# Mutations in an antibody Fv modelled against a bacterial anti-sigma factor antagonist

The target, a bacterial anti-sigma factor antagonist: MKIKSRIDESIAILEIEGSLSSEEKLIFEKEINQYVEKKLNLVLDLSKVTFIDSTTLGSLVKYYSIYRKENKHILMASINRQIYDVFQLTGIAKQIQIFDSTQKAIDFIRGS

The starting Fv, with heavy (VH) and light (VL) chains each numbered sequentially: VH: QVQLVQSGAEVKKPGSSVKVSCKASGYTFTVIPIHWVRQAPGQGLEWIGYIDPRNGNTEYNQKFKDKATITADESTNTAYMELSSLRSEDTAVYYCARGLQPLDYWGQGTLVTVSS VL: DIQMTQSPSTLSASVGDRVTITCSASSSIYLLHWYQQKPGKAPKLLIYTVDFLESGVPARFSGSGSGTEFTLTISSLQPDDFATYYCHQSDDSEQTFGQGTKVEVK

Predicted starting complex, target first:
């Protein structure tokens, strides 16, 4: 798993590549926690994510609850069909907003 | 229609073991963990643990770590919980449930009675 | 592990009453869920992630709270609502339930 991060005018953008599995959960959470601490809205670009397991899906739901409590956004962008189907099947799409592109997610944050 | 169907009631002697099954249908078995929850007579719910059926990873309540073994068979869409070294205080209804975070669907429960 | 304490343990109420059940966590949590259980039946999910209503659950049920203090509210109690209610945290790798609150006929 590789993570590239940047900040675009007070929005953190994490570009994630590869597998989001339980073995990589600590690295993933460490990266997100720094932006939680900075109180920045977060966009996860999942365009290069190939796999996500139940433990990591559970972490996303927890981060959604954290961000919502702080009146901040955590948004998903650019997921492929297979990952989208997992989000639908598990019910995550009922809570976490998913955008076709990172730019659309950024635009959503800036228009709110 | 999501359904979890558990094996029937068991009567066991102290010191023996029991294996309860939970057959899942109506969804892709591997994408959502199966949890086990116990309820002793007249008591509340206790979480035992879960299994991720995709990779076999488990988490347990420390109270049950040496008592319960949770497994899954992807080929039959079935989760199992084995209880070892049974004692009278293990008498309870045992539920399976699925859930990523909330437990949204539950099995009907399996009564395990441990008596001499 | 995170201990969950419900209050009250038993609540006597009449049809039409506003019912409030509280759940206290021993440390701050984000993932709190509510279940209803009737005698001889499996628990049924009502509310997930503090305040999301599960599909098919009547709108008279609602959840609220944050940090260590959470509430399940039934705005106008119906005959079908006499049951035992449990809170459940899934924040920690070791998950826990509250001890339950029995809502019974006054």
């Amino acid at each position: 798993m590789k993570i590239k991060s940047r900040i675009d005018e007070s929005i953190a953008i994490l570009e994630i590549e590869g597998s989001l599995s339980s073995e990589e959960k600590l690295i993933f959470e460490k990266e997100i926690n720094q932006y939680v601490e900075k109180k920045l809205n977060l966009v996860l670009d999942l365009s290069k994510v190939t796999f996500i397991d139940s433990t990591t899906l559970g972490s996303l739901v927890k981060y959604y609850s954290i961000y919502r409590k702080e009146n901040k956004h955590i948004l998903m962008a650019s997921i492929n069909r297979q990952i989208y189907d997992v989000f639908q099947l598990t019910g995550i799409a009922k809570q976490i907003q998913i955008f076709d592109s990172t730019q659309k997610a950024i635009d959503f944050i800036r228009g709110s | 229609q999501v359904q979890l169907v558990q094996s029937g009631a068991e009567v066991k002697k102290p010191g023996s073991s029991v294996k309860v099954s939970c057959k899942a249908s109506g969804y892709t078995f591997t994408v959502i963990p199966i949890h086990w929850v116990r309820q002793a007579p007249g008591q509340g719910l206790e979480w035992i643990g879960y299994i991720d059926p995709r990779n076999g990873n488990t988490e347990y309540n420390q109270k049950f770590k040496d008592k319960a073994t949770i497994t899954a068979d992807e080929s039959t869409n079935t989760a199992y919980m084995e209880l070892s070294s049974l004692r009278s205080e293990d008498t309870a209804v045992y539920y399976c449930a699925r859930g990523l975070q909330p437990l949204d669907y539950w099995g009907q429960g399996t009564l395990v009675t441990v008596s001499s | 592990d995170i201990q969950m304490t419900q209050s009250p343990s038993t609540l006597s109420a009449s049809v039409g009453d506003r019912v409030t059940i509280t759940c206290s966590a021993s440390s701050s949590i984000y993932l709190l869920h509510w279940y209803q259980q009737k005698p001889g039946k499996a628990p049924k999910l009502l509310i997930y992630t503090v305040d999301f209503l599960e599909s098919g659950v009547p709108a008279r049920f609602s959840g609220s709270g944050s940090g260590t203090e959470f509430t399940l509210t039934i705005s106008s109690l119906q005959p079908d609502d006499f049951a035992t209610y449990y809170c459940h945290q899934s924040d920690d790798s070791e998950q826990t339930f509250g001890q339950g609150t029995k809502v019974e006929v006054k």

All structures and binding outcomes described here were computed, and none was measured.

1. The mutant with serine in place of light Asp51, modelled with the target, was seemingly a far weaker binder. Asp51, in CDR-L2, had formed a salt bridge with target Arg68, which a short, neutral serine cannot reproduce. No reliable pose emerged, so the importance of that charge pair could only be inferred.

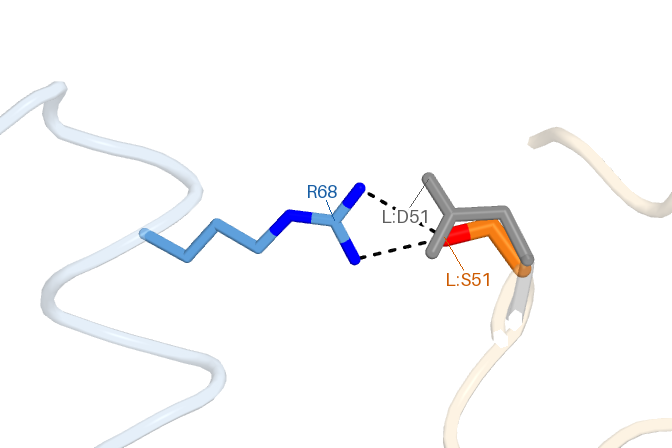
Serine in place of light Asp51 near target Arg68, with the old side chain gray, the new one orange and the target's residues blue. Here and below, any dashes link polar atoms that lie close in one sampled model; the text counts only contacts that most of the models share.

2. Proline in place of heavy Asp52, with leucine in place of light Tyr30, made the predicted binding far inferior to that of the parent sequence. Asp52 had hydrogen-bonded to target Ser54, despite the like charge of target Asp53 nearby. Tyr30 had lain against target Ser65, Ile66 and Lys69, its backbone bonded to Ser65. The mutant could not be placed with confidence, and either mutation might have been responsible.

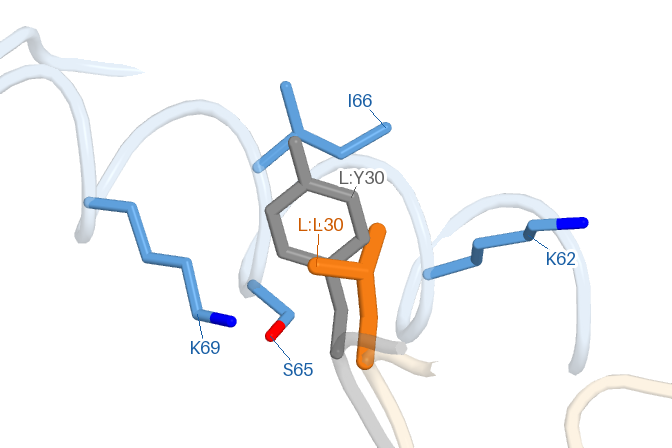
Leucine in place of light Tyr30, with target Lys62, Ser65, Ile66 and Lys69.

3. The mutant with threonine in place of heavy Gln101 gained predicted affinity. In CDR-H3, the glutamine had rested against target Gly58 and Val61 and hydrogen-bonded to the Gly58 backbone. Threonine kept only the Val61 contact. A compact side chain may have fitted this helix face well enough to outweigh the lost bond. The mutant became the parent sequence.

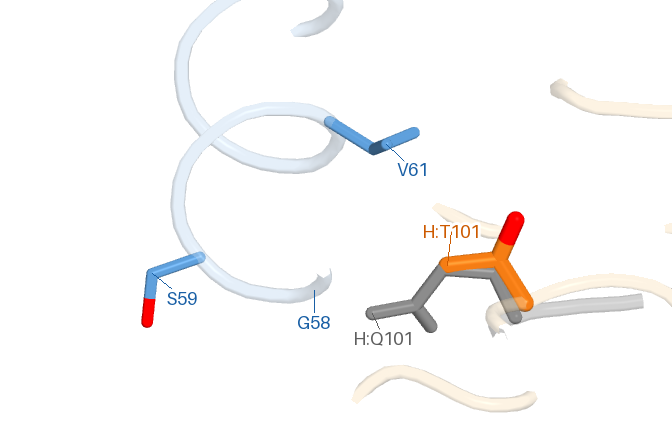
Threonine in place of heavy Gln101, with target Gly58, Ser59 and Val61.

4. Serine in place of heavy Thr28 and threonine in place of heavy Val31 left the computed affinity lower. Position 28 grazed target Leu89 before and after. Val31 had leaned on Leu89, whereas Thr31 only brushed target Val86 and Thr90. Light Asp91 also traded its salt bridge with target Lys62 for other contacts with that residue. A hydroxyl at position 31 may have suited the nonpolar patch poorly, although neither mutation was tried alone.

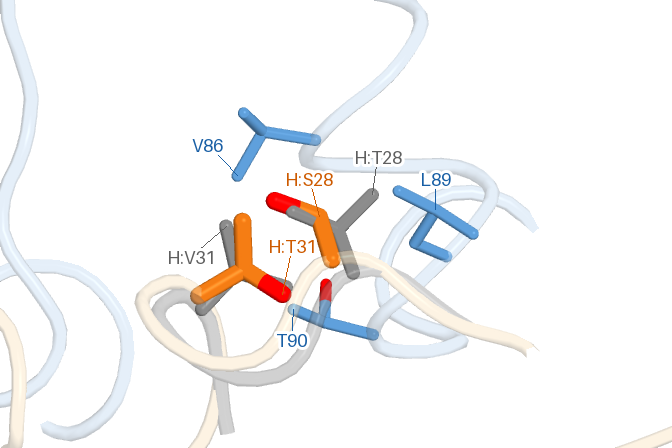
Threonine in place of heavy Val31 and serine in place of heavy Thr28, with target Val86, Leu89 and Thr90.

5. Examined in silico, isoleucine in place of light Val50 looked like an improvement. This CDR-L2 side chain stayed at the margin, glancing off target Ser65 instead of Lys69, while heavy Val31 lost its contact with target Leu89. The contacts did not explain the gain. Ile50 was carried into the parent sequence.

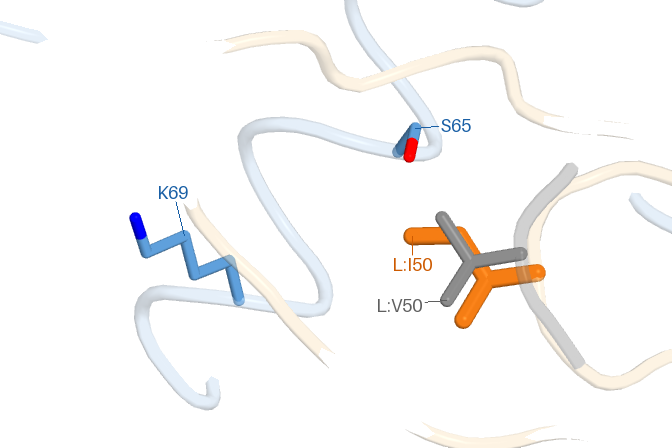
Isoleucine in place of light Val50, with target Ser65 and Lys69.

6. The mutant with glutamate in place of heavy Pro33, valine in place of heavy Thr101 and glutamate in place of light Asp91 was modelled as a weaker binder. Glu33 hydrogen-bonded to target Ser54, which the proline had simply touched, but heavy Asp52 lost its own bond to that serine. Val101 met target Leu57 instead of Val61. Glu91 kept the negative charge yet lost the salt bridge to target Lys62, suggesting that side-chain length mattered. The mutations' separate effects were unresolved.

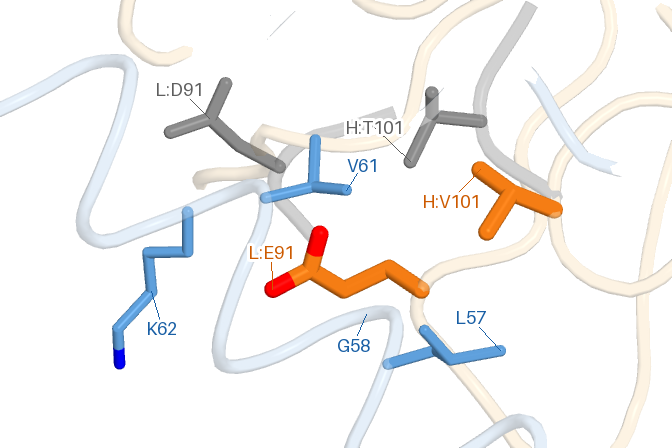
Valine in place of heavy Thr101 and glutamate in place of light Asp91, with target Leu57, Gly58, Val61 and Lys62.

7. In predicted binding, alanine in place of heavy Asn57 put the Fv on a par with the parent sequence. Neither residue made lasting contact with the target from this CDR-H2 position, which probably explained the tolerance. Asn57 was retained.

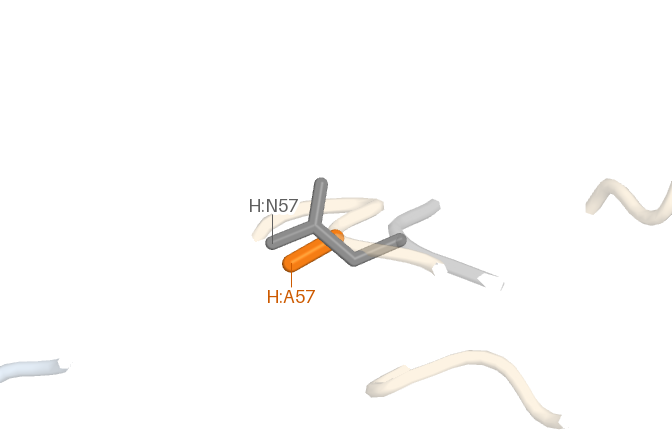
Alanine in place of heavy Asn57, with no target residue near enough to be drawn.

8. With glycine in place of heavy Arg54 and isoleucine in place of heavy Leu100, the Fv was predicted to gain affinity. Glycine gave up the arginine's contact with target Phe51. Ile100 still met target Ser54 and Leu57 but touched Thr90 instead of Gly58 and Ile92, and heavy Val31 returned to target Leu89. Branching nearer the backbone may have suited this largely nonpolar site, though the benefit could equally have come from removing the arginine. Both mutations entered the parent sequence.

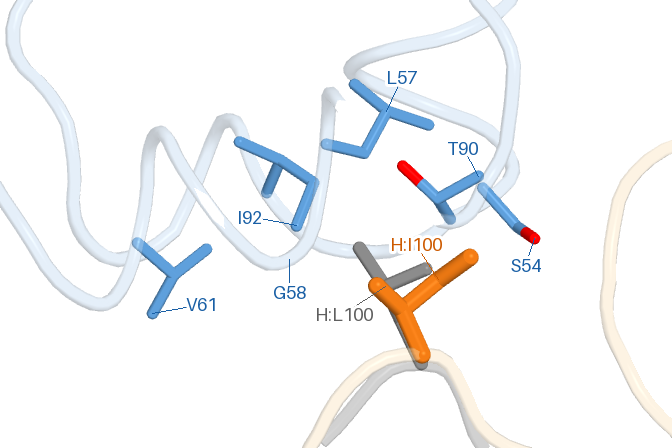
Isoleucine in place of heavy Leu100, with target Ser54, Leu57, Gly58, Val61, Thr90 and Ile92.

9. Phenylalanine in place of light Tyr30 and valine in place of light Tyr48 left the expected affinity much lower. Phe30 still touched target Ser65 and Lys69 and reached Tyr64 and Arg68, but lost Ile66 and the backbone bond to Ser65. Val48, in the framework, kept the tyrosine's contact with target Gln95. Light Leu31 and Asp91 lost their interactions with target Lys62, and light Phe52 left target Gln95. One or both tyrosines presumably helped to seat the light chain.

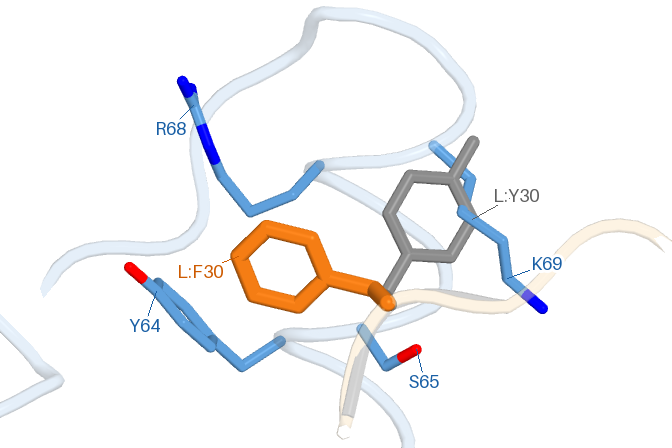
Phenylalanine in place of light Tyr30, with the old binder overlaid on the new pose beside target Tyr64, Ser65, Arg68 and Lys69.

10. Computed in complex with the target, tyrosine in place of heavy Asp52 looked like a large step down. The hydrogen bond to target Ser54 gave way to ring contacts with Ser54 and Thr55, and the pose shifted. Heavy Thr30 and Asn55 made new hydrogen bonds, but heavy Pro33 and Ile100 parted from Ser54, and light Tyr30 lost its bond to target Ser65. The site apparently favored a small hydrogen-bond acceptor, which neither tyrosine nor the earlier proline supplied.

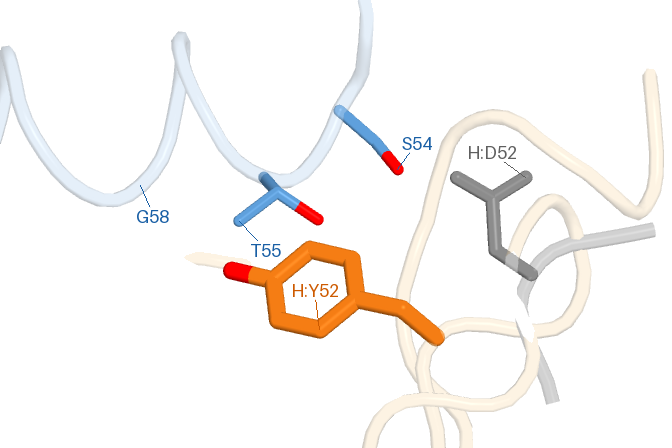
Tyrosine in place of heavy Asp52, with target Ser54, Thr55 and Gly58.

11. The model with asparagine in place of light Thr49 appeared to be a weaker binder. Threonine had both hydrogen-bonded to target Gln95 and nestled against it. Asparagine kept the bond and added one to target Ser65, but lost the close packing. The fit of the branched threonine was evidently worth more than the extra polar contact.

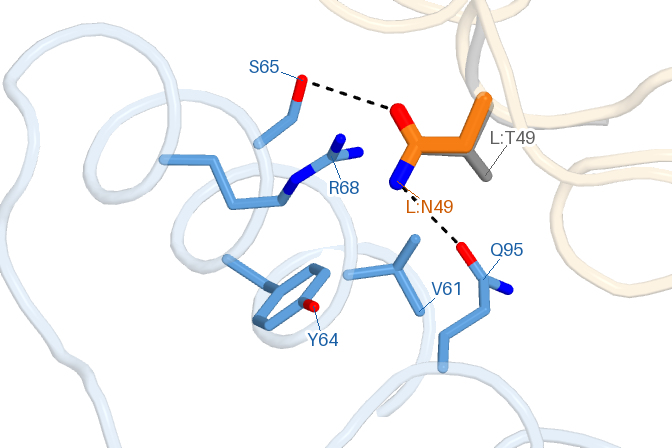
Asparagine in place of light Thr49, with target Val61, Tyr64, Ser65, Arg68 and Gln95.

12. Leucine in place of heavy Val31, alanine in place of heavy Asn57 and proline in place of light Glu94 gave predicted binding comparable to that of the parent sequence. Leu31 preserved the nonpolar contact with target Leu89, Ala57 shed a faint touch on target Ser22, and position 94 stayed unengaged. Heavy Ile100 additionally reached target Ile92. The parent sequence was kept.

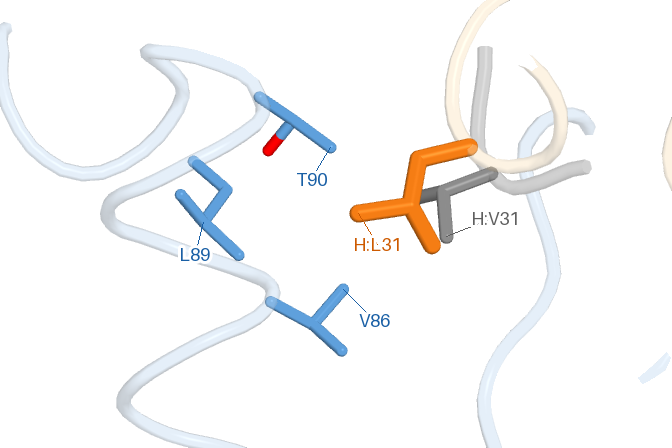
Leucine in place of heavy Val31, with target Val86, Leu89 and Thr90.

13. The mutant with leucine in place of heavy Val31, asparagine in place of heavy Pro102 and tryptophan in place of light Gln95 gained affinity in the model. Leu31 again lay against target Leu89, and the other two positions made no persistent target contact before or after. Heavy Thr101 now reached target Gly58, and light Asp91 added a backbone hydrogen bond to target Lys62. Since Leu31 had brought no gain in the preceding combination, the other mutations may have adjusted the CDR3 loops indirectly. All three joined the parent sequence.

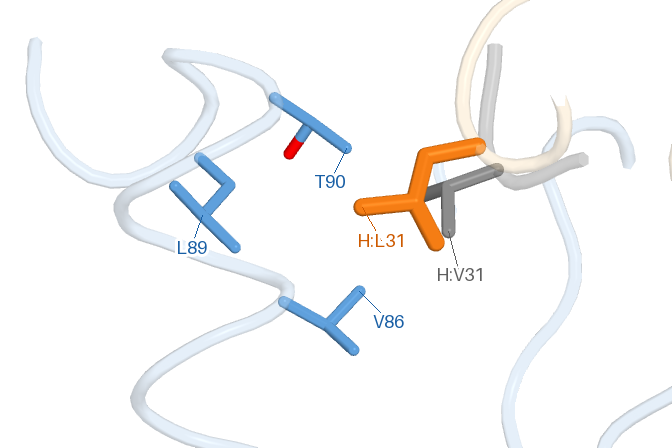
Leucine in place of heavy Val31 in this mutant, with target Val86, Leu89 and Thr90.

14. Tryptophan in place of heavy Ile32 and threonine in place of light Tyr30 left the modelled affinity far lower. Trp32 touched target Thr90, as isoleucine had. Thr30 kept the interactions with target Ser65 and Ile66 but no longer reached Lys69, and light Asp91 lost its salt bridge to target Lys62. Added bulk at position 32, the missing ring at position 30, or both could have been the cause.

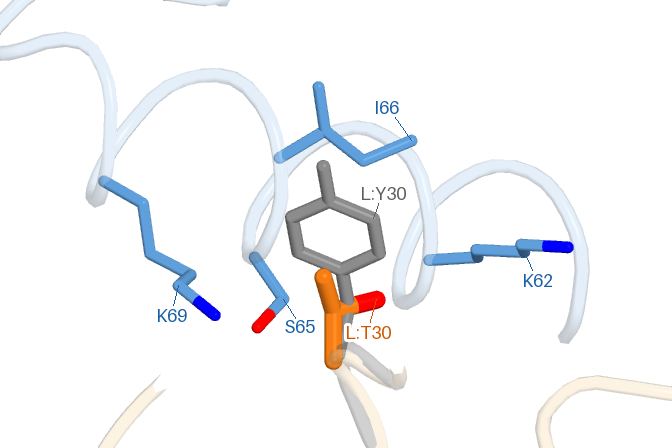
Threonine in place of light Tyr30, with target Lys62, Ser65, Ile66 and Lys69.

15. Assessed in silico, isoleucine in place of light Tyr30, with glutamine in place of both light Leu31 and light Ile50, looked like a severe setback. Ile30 touched target Ser65 and Lys69 but lost Ile66 and the backbone bond. Gln31 hydrogen-bonded to Ser65, abandoning the leucine's contacts with target Val61 and Lys62, while Gln50 remained peripheral. Heavy Ile100 and Thr101 also lost contacts. New ones elsewhere presumably could not make up for the packing lost along this helix.

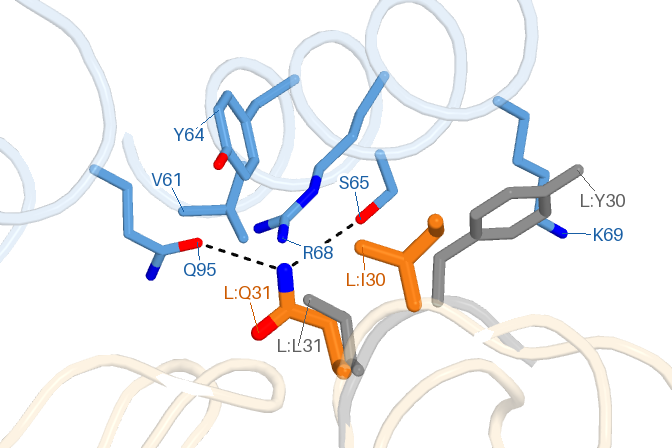
Isoleucine in place of light Tyr30 and glutamine in place of light Leu31, with the old binder overlaid on the new pose beside target Val61, Tyr64, Ser65, Arg68, Lys69 and Gln95.

The best design was mutant 13, which had a confidently modelled interface and was predicted to bind far better than the starting Fv. It had accumulated heavy Leu31, Gly54, Ile100, Thr101 and Asn102, and light Ile50 and Trp95.

Its sequence: VH: QVQLVQSGAEVKKPGSSVKVSCKASGYTFTLIPIHWVRQAPGQGLEWIGYIDPGNGNTEYNQKFKDKATITADESTNTAYMELSSLRSEDTAVYYCARGITNLDYWGQGTLVTVSS VL: DIQMTQSPSTLSASVGDRVTITCSASSSIYLLHWYQQKPGKAPKLLIYTIDFLESGVPARFSGSGSGTEFTLTISSLQPDDFATYYCHQSDDSEWTFGQGTKVEVK

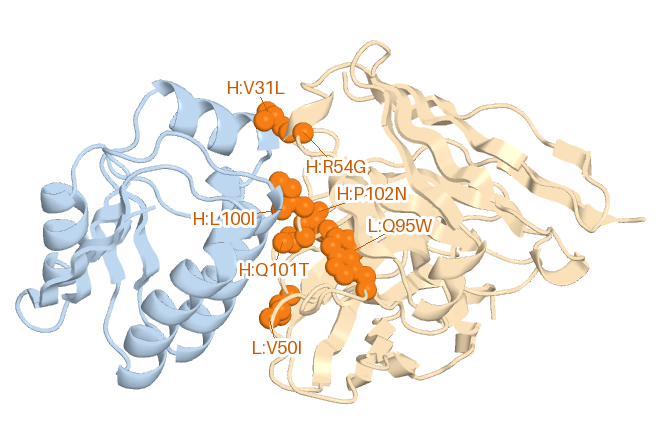
The whole final complex, with the target pale blue, the binder pale orange and the side chains that differ from the start as orange spheres.

On the heavy chain, the predictions favored aliphatic side chains at positions 31, 32 and 100, covering target Leu89, Thr90, Leu57 and Ile92. They also favored a compact threonine at 101 against target Gly58 and Val61, and a small acceptor, Asp52, bonded to target Ser54 alongside heavy Pro33.

On the light chain, they favored Asp51 and Asp91 opposite target Arg68 and Lys62, Leu31 over target Val61, and Thr49 with the aromatic Tyr48 and Phe52 around target Gln95. Tyr30 lay along target Ser65, Ile66 and Lys69, and every mutant lacking it fared far worse, although each carried other mutations too.

The changes to avoid, by these predictions, were removing the charge at light 51, placing a bulky ring at heavy 52, disturbing the salt bridge to target Lys62, and trading close packing for an extra hydrogen bond.